# Mutating a minibinder against a DRTGG domain-containing protein

The target is a DRTGG domain-containing protein from Desulfarculus sp.

Target sequence: MTLHQIVGHLEAEVLAYPEGLDRVVTHAQGSDLMSDVLAFSHPNCLLITGLANHQVIRTAEVAGLLGVVVVRSKRPAEAVILLAQECEVPLLSTRLGMFDACGTLFTHGIRGMSDLARPSHK

Starting binder: GSSLRDEIIELAKKNKDAFLKFLNESPENFERFLEEVKNGNFSKSQLEKLKTIFEVYEDEDEEYPEAKEGIKEIIELLERLIKQQ

Predicted starting complex, target first:
Amino acid sequence: MTLHQIVGHLEAEVLAYPEGLDRVVTHAQGSDLMSDVLAFSHPNCLLITGLANHQVIRTAEVAGLLGVVVVRSKRPAEAVILLAQECEVPLLSTRLGMFDACGTLFTHGIRGMSDLARPSHK
Amino acid sequence: GSSLRDEIIELAKKNKDAFLKFLNESPENFERFLEEVKNGNFSKSQLEKLKTIFEVYEDEDEEYPEAKEGIKEIIELLERLIKQQ
């Protein structure tokens, strides 16, 4: 599923880096804990978060995320939007809450992170 | 393959609690880590990744309050090293 299709499903506004909307997303995680995002990064992962600060963008860059969705109609400060554009990180905003945004994407075939990070001890 | 410095970054990224605990055990551990950063010959991109990781840890550290001051010193060192490149 492309980020362009995800914009449609989430009724999202594209705040930064629309050039990346053809990126293909297979997995997503919903988190407000950036240390978890760093620890469980995956190449084809979208982040859904309630945070709208510059650290989210820097974390997305370090983790190699395909994009970031901020929930509940949050609008990051202009400096954060410009940082996302500079870092080539697509930044979306949706009116949905985190559970509804995650659930919407899951019903359209986006998977969570649990299938990728299987521990050797089950 | 991957460089030793990339492995250090991955270890820091994936092992928050163990890393913060190590730094918090003694001033000697903290000073030794600072010297490794200075002498590690990290690229600007690698230093920026480390800085981001430690900024996340600084914001999220509720269990190791003494480590928070040490994390700030690490961030300041990384900022200086980044500017020197």

Nothing here is measured in a lab: every structure and every outcome is a computed prediction.

## Step 1: T52I/E60R

When T52I/E60R is introduced, the predicted complex is weaker than that of the starting design, our current lead. Both positions lie on the binder's helix 4. T52 originally rests against target R58 and V62. E60 touches target L33 and S35, and hydrogen-bonds to S35 and to the backbone of M34 and S35.

The mutant cannot be placed reliably on the target. Target M34 and S35 begin a helix, where exposed backbone NH groups welcome a carboxylate. Arginine is a positively charged donor and probably cannot fill that role, although T52I may also contribute.

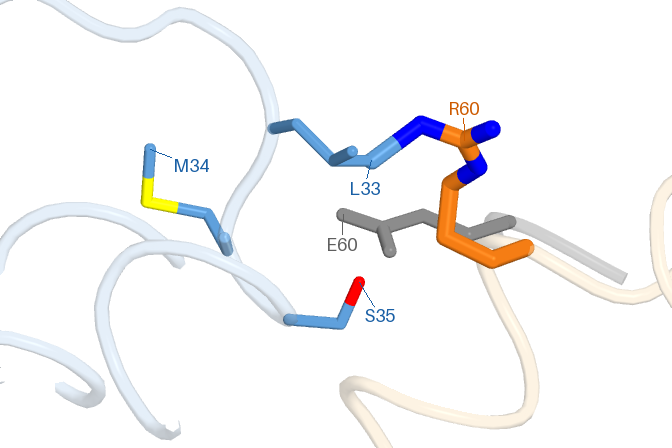
E60R near target L33, M34 and S35, with the old side chain in gray, the new one in orange and target residues in blue. Here and below, any dashes link polar atoms that lie close in one sampled model; only those that persist from model to model count as bonds in the text.

## Step 2: E55D/E60M

With E55D/E60M, the binder is predicted to bind far more weakly than the current lead, and its position on the target becomes uncertain. Binder E55 bonds to target Q55 through its own backbone, which aspartate could in principle still do. Methionine has roughly glutamate's reach but lacks its strong hydrogen-bond acceptors. That makes E60M the likelier cause, though this pair cannot prove it.

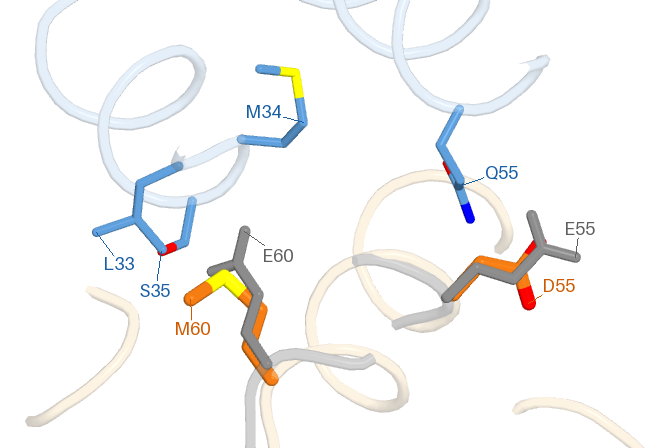
E60M and E55D with target L33, M34, S35 and Q55.

## Step 3: V56T/E60L

If V56T/E60L is tested, it should come out far behind the current lead. Binder V56 sits in the middle of the interface, against target M34, S35, L38 and Q55. Threonine keeps its shape but puts a hydroxyl into partly greasy surroundings, while leucine removes the carboxylate at binder position 60. No dependable binding arrangement emerges, and either change could be responsible.

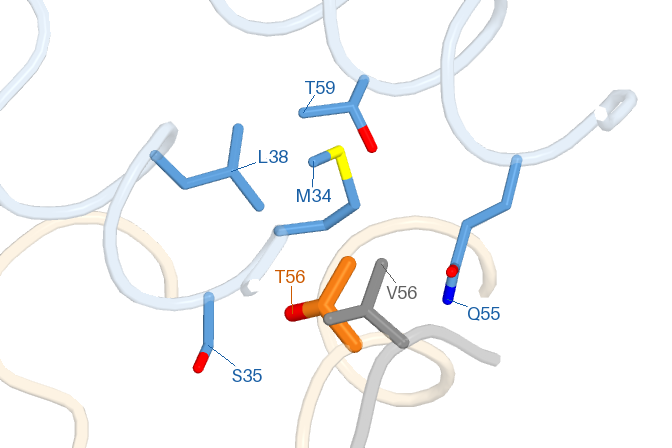
V56T among target M34, S35, L38, Q55 and T59.

## Step 4: K16F

For predicted binding, K16F makes little difference. K16, on the binder's helix 2, leans on target S35, whereas phenylalanine finds no lasting partner. A small polar serine offers an aromatic ring little surface, and the original contact appears to be worth little. The starting design remains the current lead.

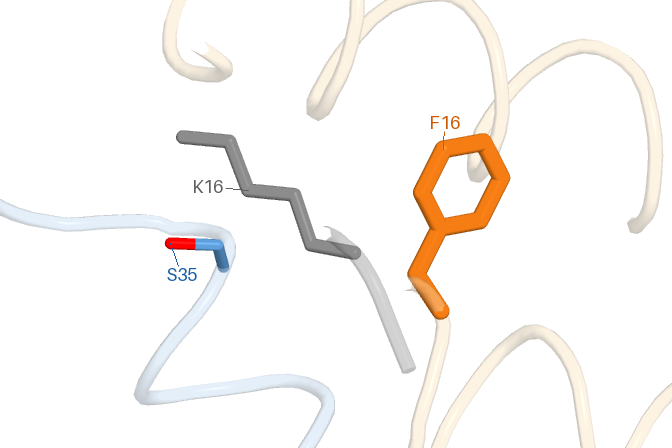
K16F beside target S35.

## Step 5: F22W/E66N

When F22W/E66N is introduced, the modelled complex is about as tight as before. Binder position 22 on helix 2 gains a larger ring, and position 66 on helix 5 loses a charge. Neither consistently touches the target before or after, which probably explains the lack of effect. The pair is not kept.

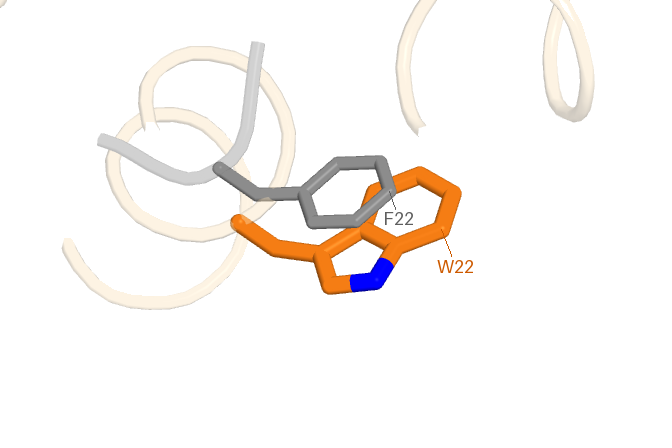
F22W, with no target residue close enough to be drawn.

## Step 6: E58F/D59E

The E58F/D59E binder is expected to bind about as strongly as the current lead. Although it is on helix 4, binder position 58 stays clear of the target with either side chain. Binder D59 hydrogen-bonds to target Q55, while the longer glutamate only grazes it. That bond therefore seems dispensable here. Neither mutation is carried forward.

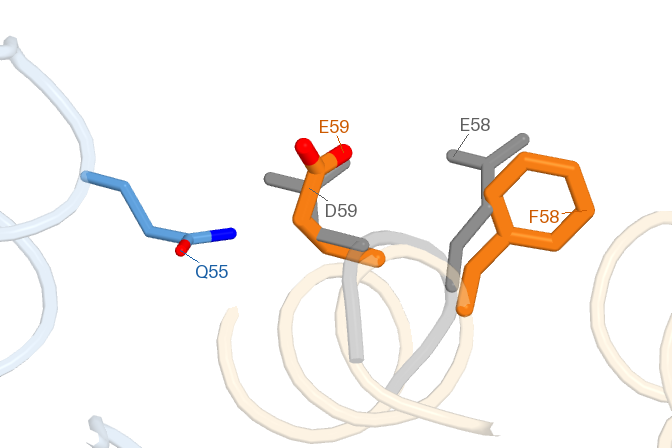
D59E and E58F near target Q55.

## Step 7: K49R/E60L

If K49R/E60L is tested, it should fall far behind the current lead. K49, on the binder's helix 4, lies against target V62, and arginine preserves its charge and long stem. Leucine at binder position 60, however, cannot reproduce the hydrogen bonds to target M34 and S35. The mutant has no well-defined placement, and since step 3 also contains E60L, suspicion falls mainly there.

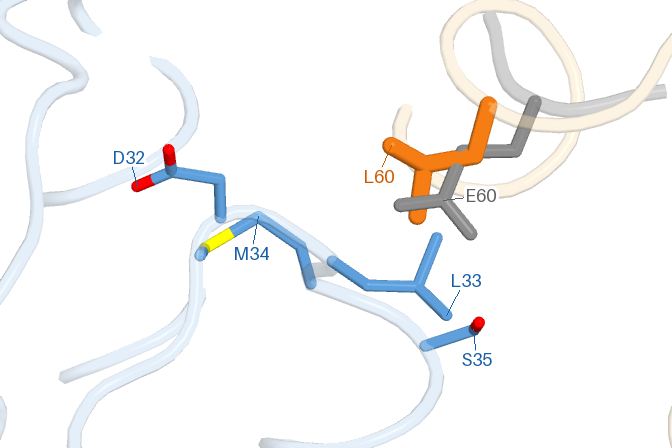
E60L laid onto the earlier design's pose, with target D32, L33, M34 and S35.

## Step 8: I53A/Y57I

For predicted binding, I53A/Y57I is very harmful. On the binder's helix 4, I53 spans the hydrophobic side chains of target L38 and V62, and Y57 rests on target S35. Alanine removes most of the first side chain, and isoleucine replaces the second with a shorter, branched one.

The binder no longer settles convincingly on the target. Lost packing is a reasonable explanation, but we cannot divide the blame. Notice that this loss occurs with binder E60 intact, so the glutamate alone is apparently not enough.

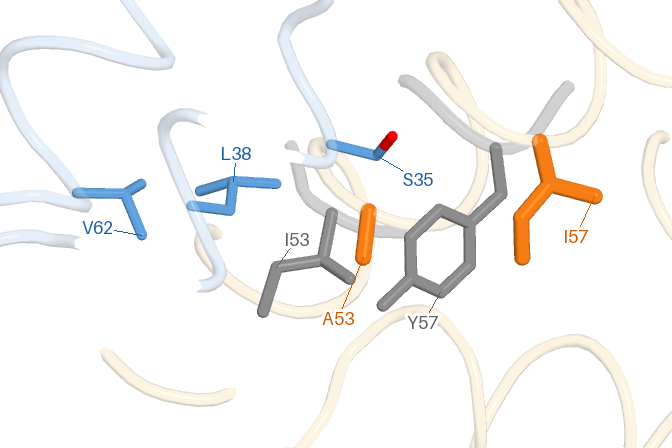
I53A and Y57I laid onto the earlier design's pose, with target S35, L38 and V62.

## Step 9: K14W/E60W

When K14W/E60W is introduced, the predicted complex is far weaker, with no trustworthy arrangement of the two chains. K14, on the binder's helix 1, originally touches target A39. Both positions now carry bulky rings that may be hard to accommodate, and tryptophan at binder position 60 cannot accept hydrogen bonds as glutamate does. The separate effect of K14W is unknown.

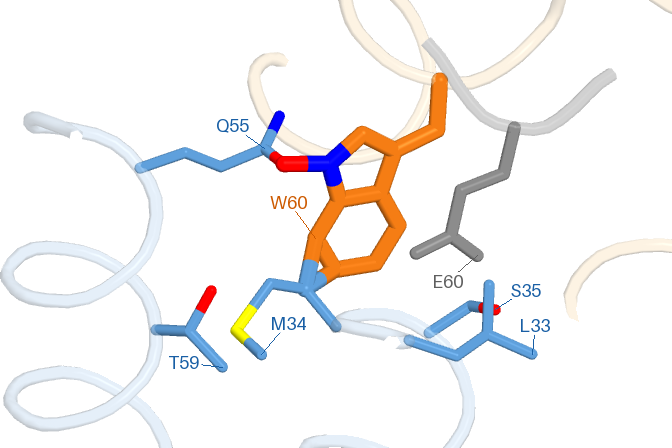
E60W with target L33, M34, S35, Q55 and T59.

## Step 10: E60M

With E60M alone, the binder is predicted to bind far more weakly than the current lead. This isolates position 60: replacing the glutamate is enough to leave the binder without a reliable placement, and could account for step 2. Methionine might still pack against target L33, so the missing hydrogen bonds to target M34 and S35 are the most plausible cause.

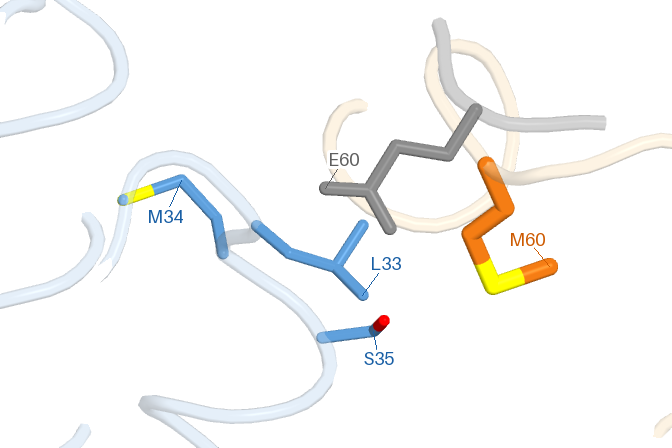
E60M near target L33, M34 and S35.

## Step 11: K13R

If K13R is tested, it should come out ahead of the current lead. On the binder's helix 1, K13 simply packs against target L38. Arginine instead hydrogen-bonds to the backbone of L38 and to target S41, where a target helix gives way to a loop.

Helix ends tend to expose carbonyl oxygens, and arginine's broad guanidinium group can donate to several acceptors at once. Because the charge is unchanged, its reach and bonding geometry probably provide the gain. The K13R design becomes the current lead.

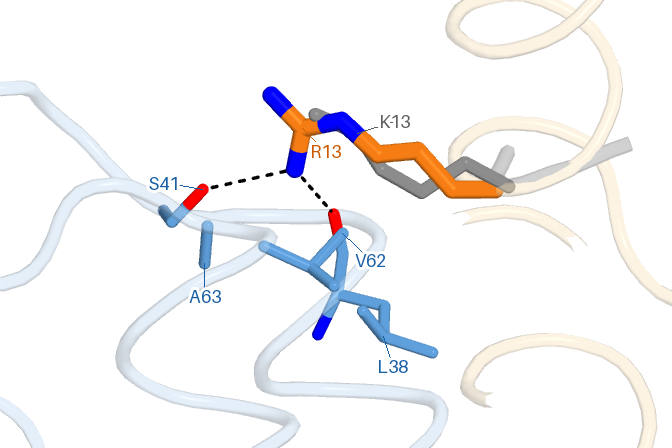
K13R with target L38, S41, V62 and A63.

## Step 12: K14R/F30A

For predicted binding, K14R/F30A is beneficial. Binder R14 keeps the lysine's packing against target A39 and adds a hydrogen bond to that residue's backbone. Binder K16 also gains a hydrogen bond to target S35.

Position 30, on the binder's helix 3, has no persistent target contact in either form. The new arginine bond is an appealing explanation, but removing a large ring could also adjust how the binder's helices sit. Both mutations join the current lead.

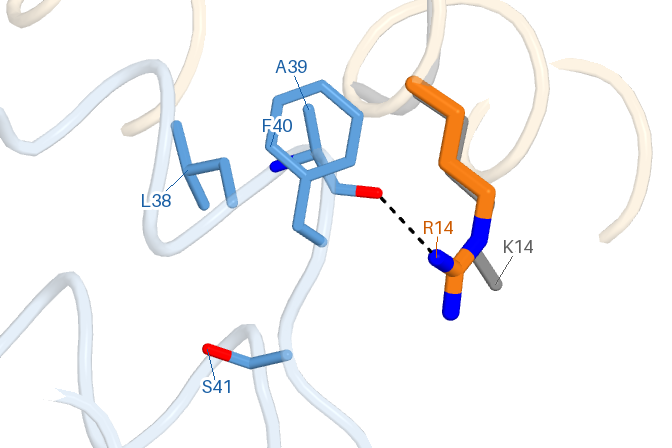
K14R with target L38, A39, F40 and S41.

## Step 13: F19L/D59T

When F19L/D59T is introduced, the modelled complex is tighter. Position 19, on the binder's helix 2, makes no regular target contact before or after. Binder T59 retains the aspartate's hydrogen bond to target Q55, showing that a neutral side chain can supply it.

Nearby, two starting contacts that had lapsed return: the backbone of binder E55 bonds to target Q55, and binder Y57 packs on target S35. Binder E60 stops packing on S35 but keeps its hydrogen bonds. This suggests a small reseating of helix 4, though the contacts do not reveal which mutation helps. Both are carried forward.

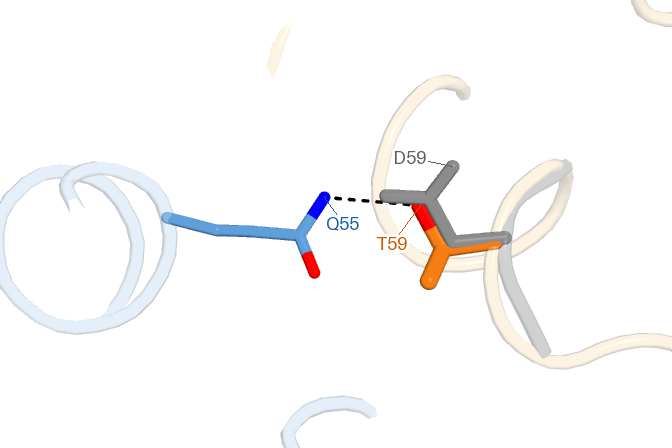
D59T beside target Q55.

## Step 14: E60A

The E60A binder is expected to bind more weakly than the current lead. Alanine loses the hydrogen bonds to target M34 and S35 and the packing on L33, and only brushes S35. Binder R14 picks up a bond to the backbone of target S41, but binder R13 loses one to the backbone of target V62, and binder E55 loses its bond to target Q55.

Unlike the earlier position 60 mutants, this one keeps a recognizable placement. Alanine's small size or the mutations gathered since may cushion the loss. E60 stays.

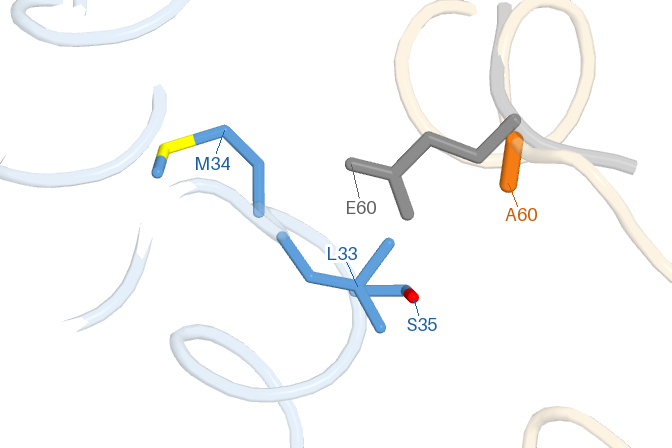
E60A near target L33, M34 and S35.

## Step 15: R13E

If R13E is tested, it should land far behind the current lead. By now binder R13 bonds to the backbones of target L38 and V62 and packs against L38 and A63, bridging two target helices. Glutamate retains only the L38 packing. Binder I53 also loses its contacts with target L38 and V62, and binder Y57 loses target S35.

A carboxylate cannot donate to backbone carbonyls and is likely repelled by them. That fits the predicted order here: arginine, then lysine, then glutamate. R13 stays.

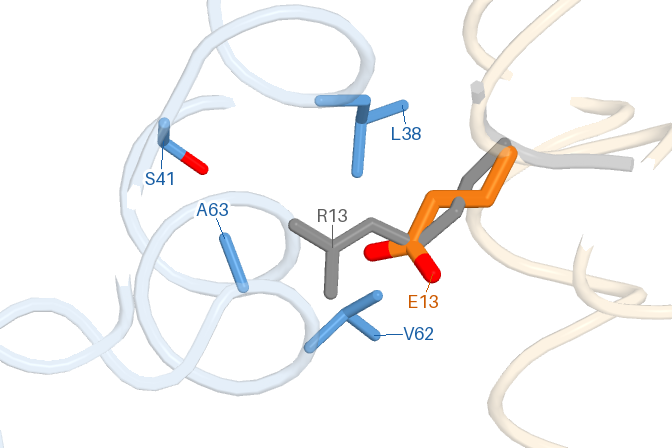
R13E with target L38, S41, V62 and A63.

## Step 16: E55D

For predicted binding, E55D is essentially inconsequential. Binder position 55 still bonds to target Q55 through its backbone, so shortening the side chain presumably costs little. This also supports E60M as the main problem in step 2. The current lead is unchanged.

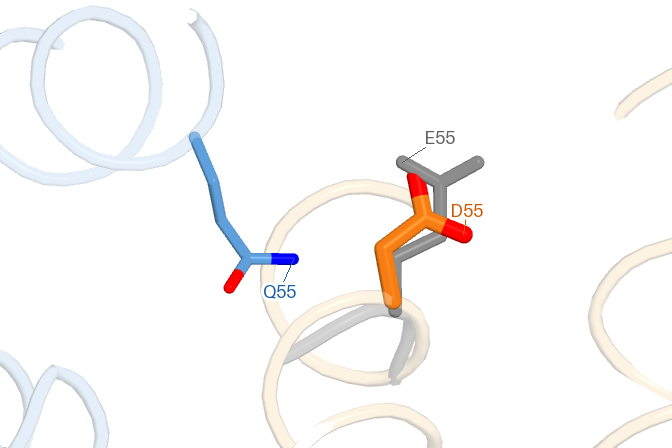
E55D beside target Q55.

## The final design

The best design is the one from step 13, carrying K13R/K14R/F19L/F30A/D59T. Its interface is predicted with confidence, and its computed binding is far better than that of the starting design.

Final binder: GSSLRDEIIELARRNKDALLKFLNESPENAERFLEEVKNGNFSKSQLEKLKTIFEVYETEDEEYPEAKEGIKEIIELLERLIKQQ

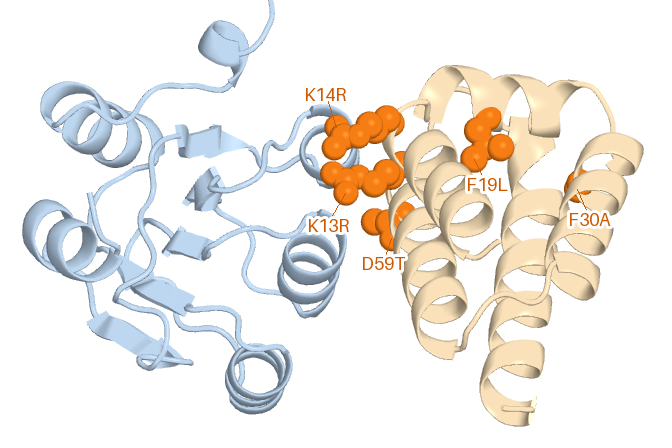
The whole final complex, with the target in pale blue, the binder in pale orange and the side chains that differ from the start as orange spheres.

## What this target wants from a binder

The predictions favor side chains that complement the target's exposed backbone. Binder position 60 needs an acceptor for target M34 and S35, and glutamate outperforms every replacement tried. Binder position 13 needs a long, positive donor, preferably arginine, for the backbones of target L38 and V62. Arginine at binder position 14 bonds similarly to target A39, although its benefit is seen only alongside F30A.

The predictions also favor preserving the packing face of binder helix 4: hydrophobic I53 and V56 around target L38, aromatic Y57 on target S35, and K49 and T52 against target V62. Evidence for these comes only from contacts and paired mutations. Binder positions 16, 22, 55, 58, 59 and 66 tolerate the substitutions tried, with a short polar residue at 59 suited to target Q55.

Avoid hydrophobic or positive residues at binder position 60, a negative charge at position 13, and shrinking positions 53 and 57 together.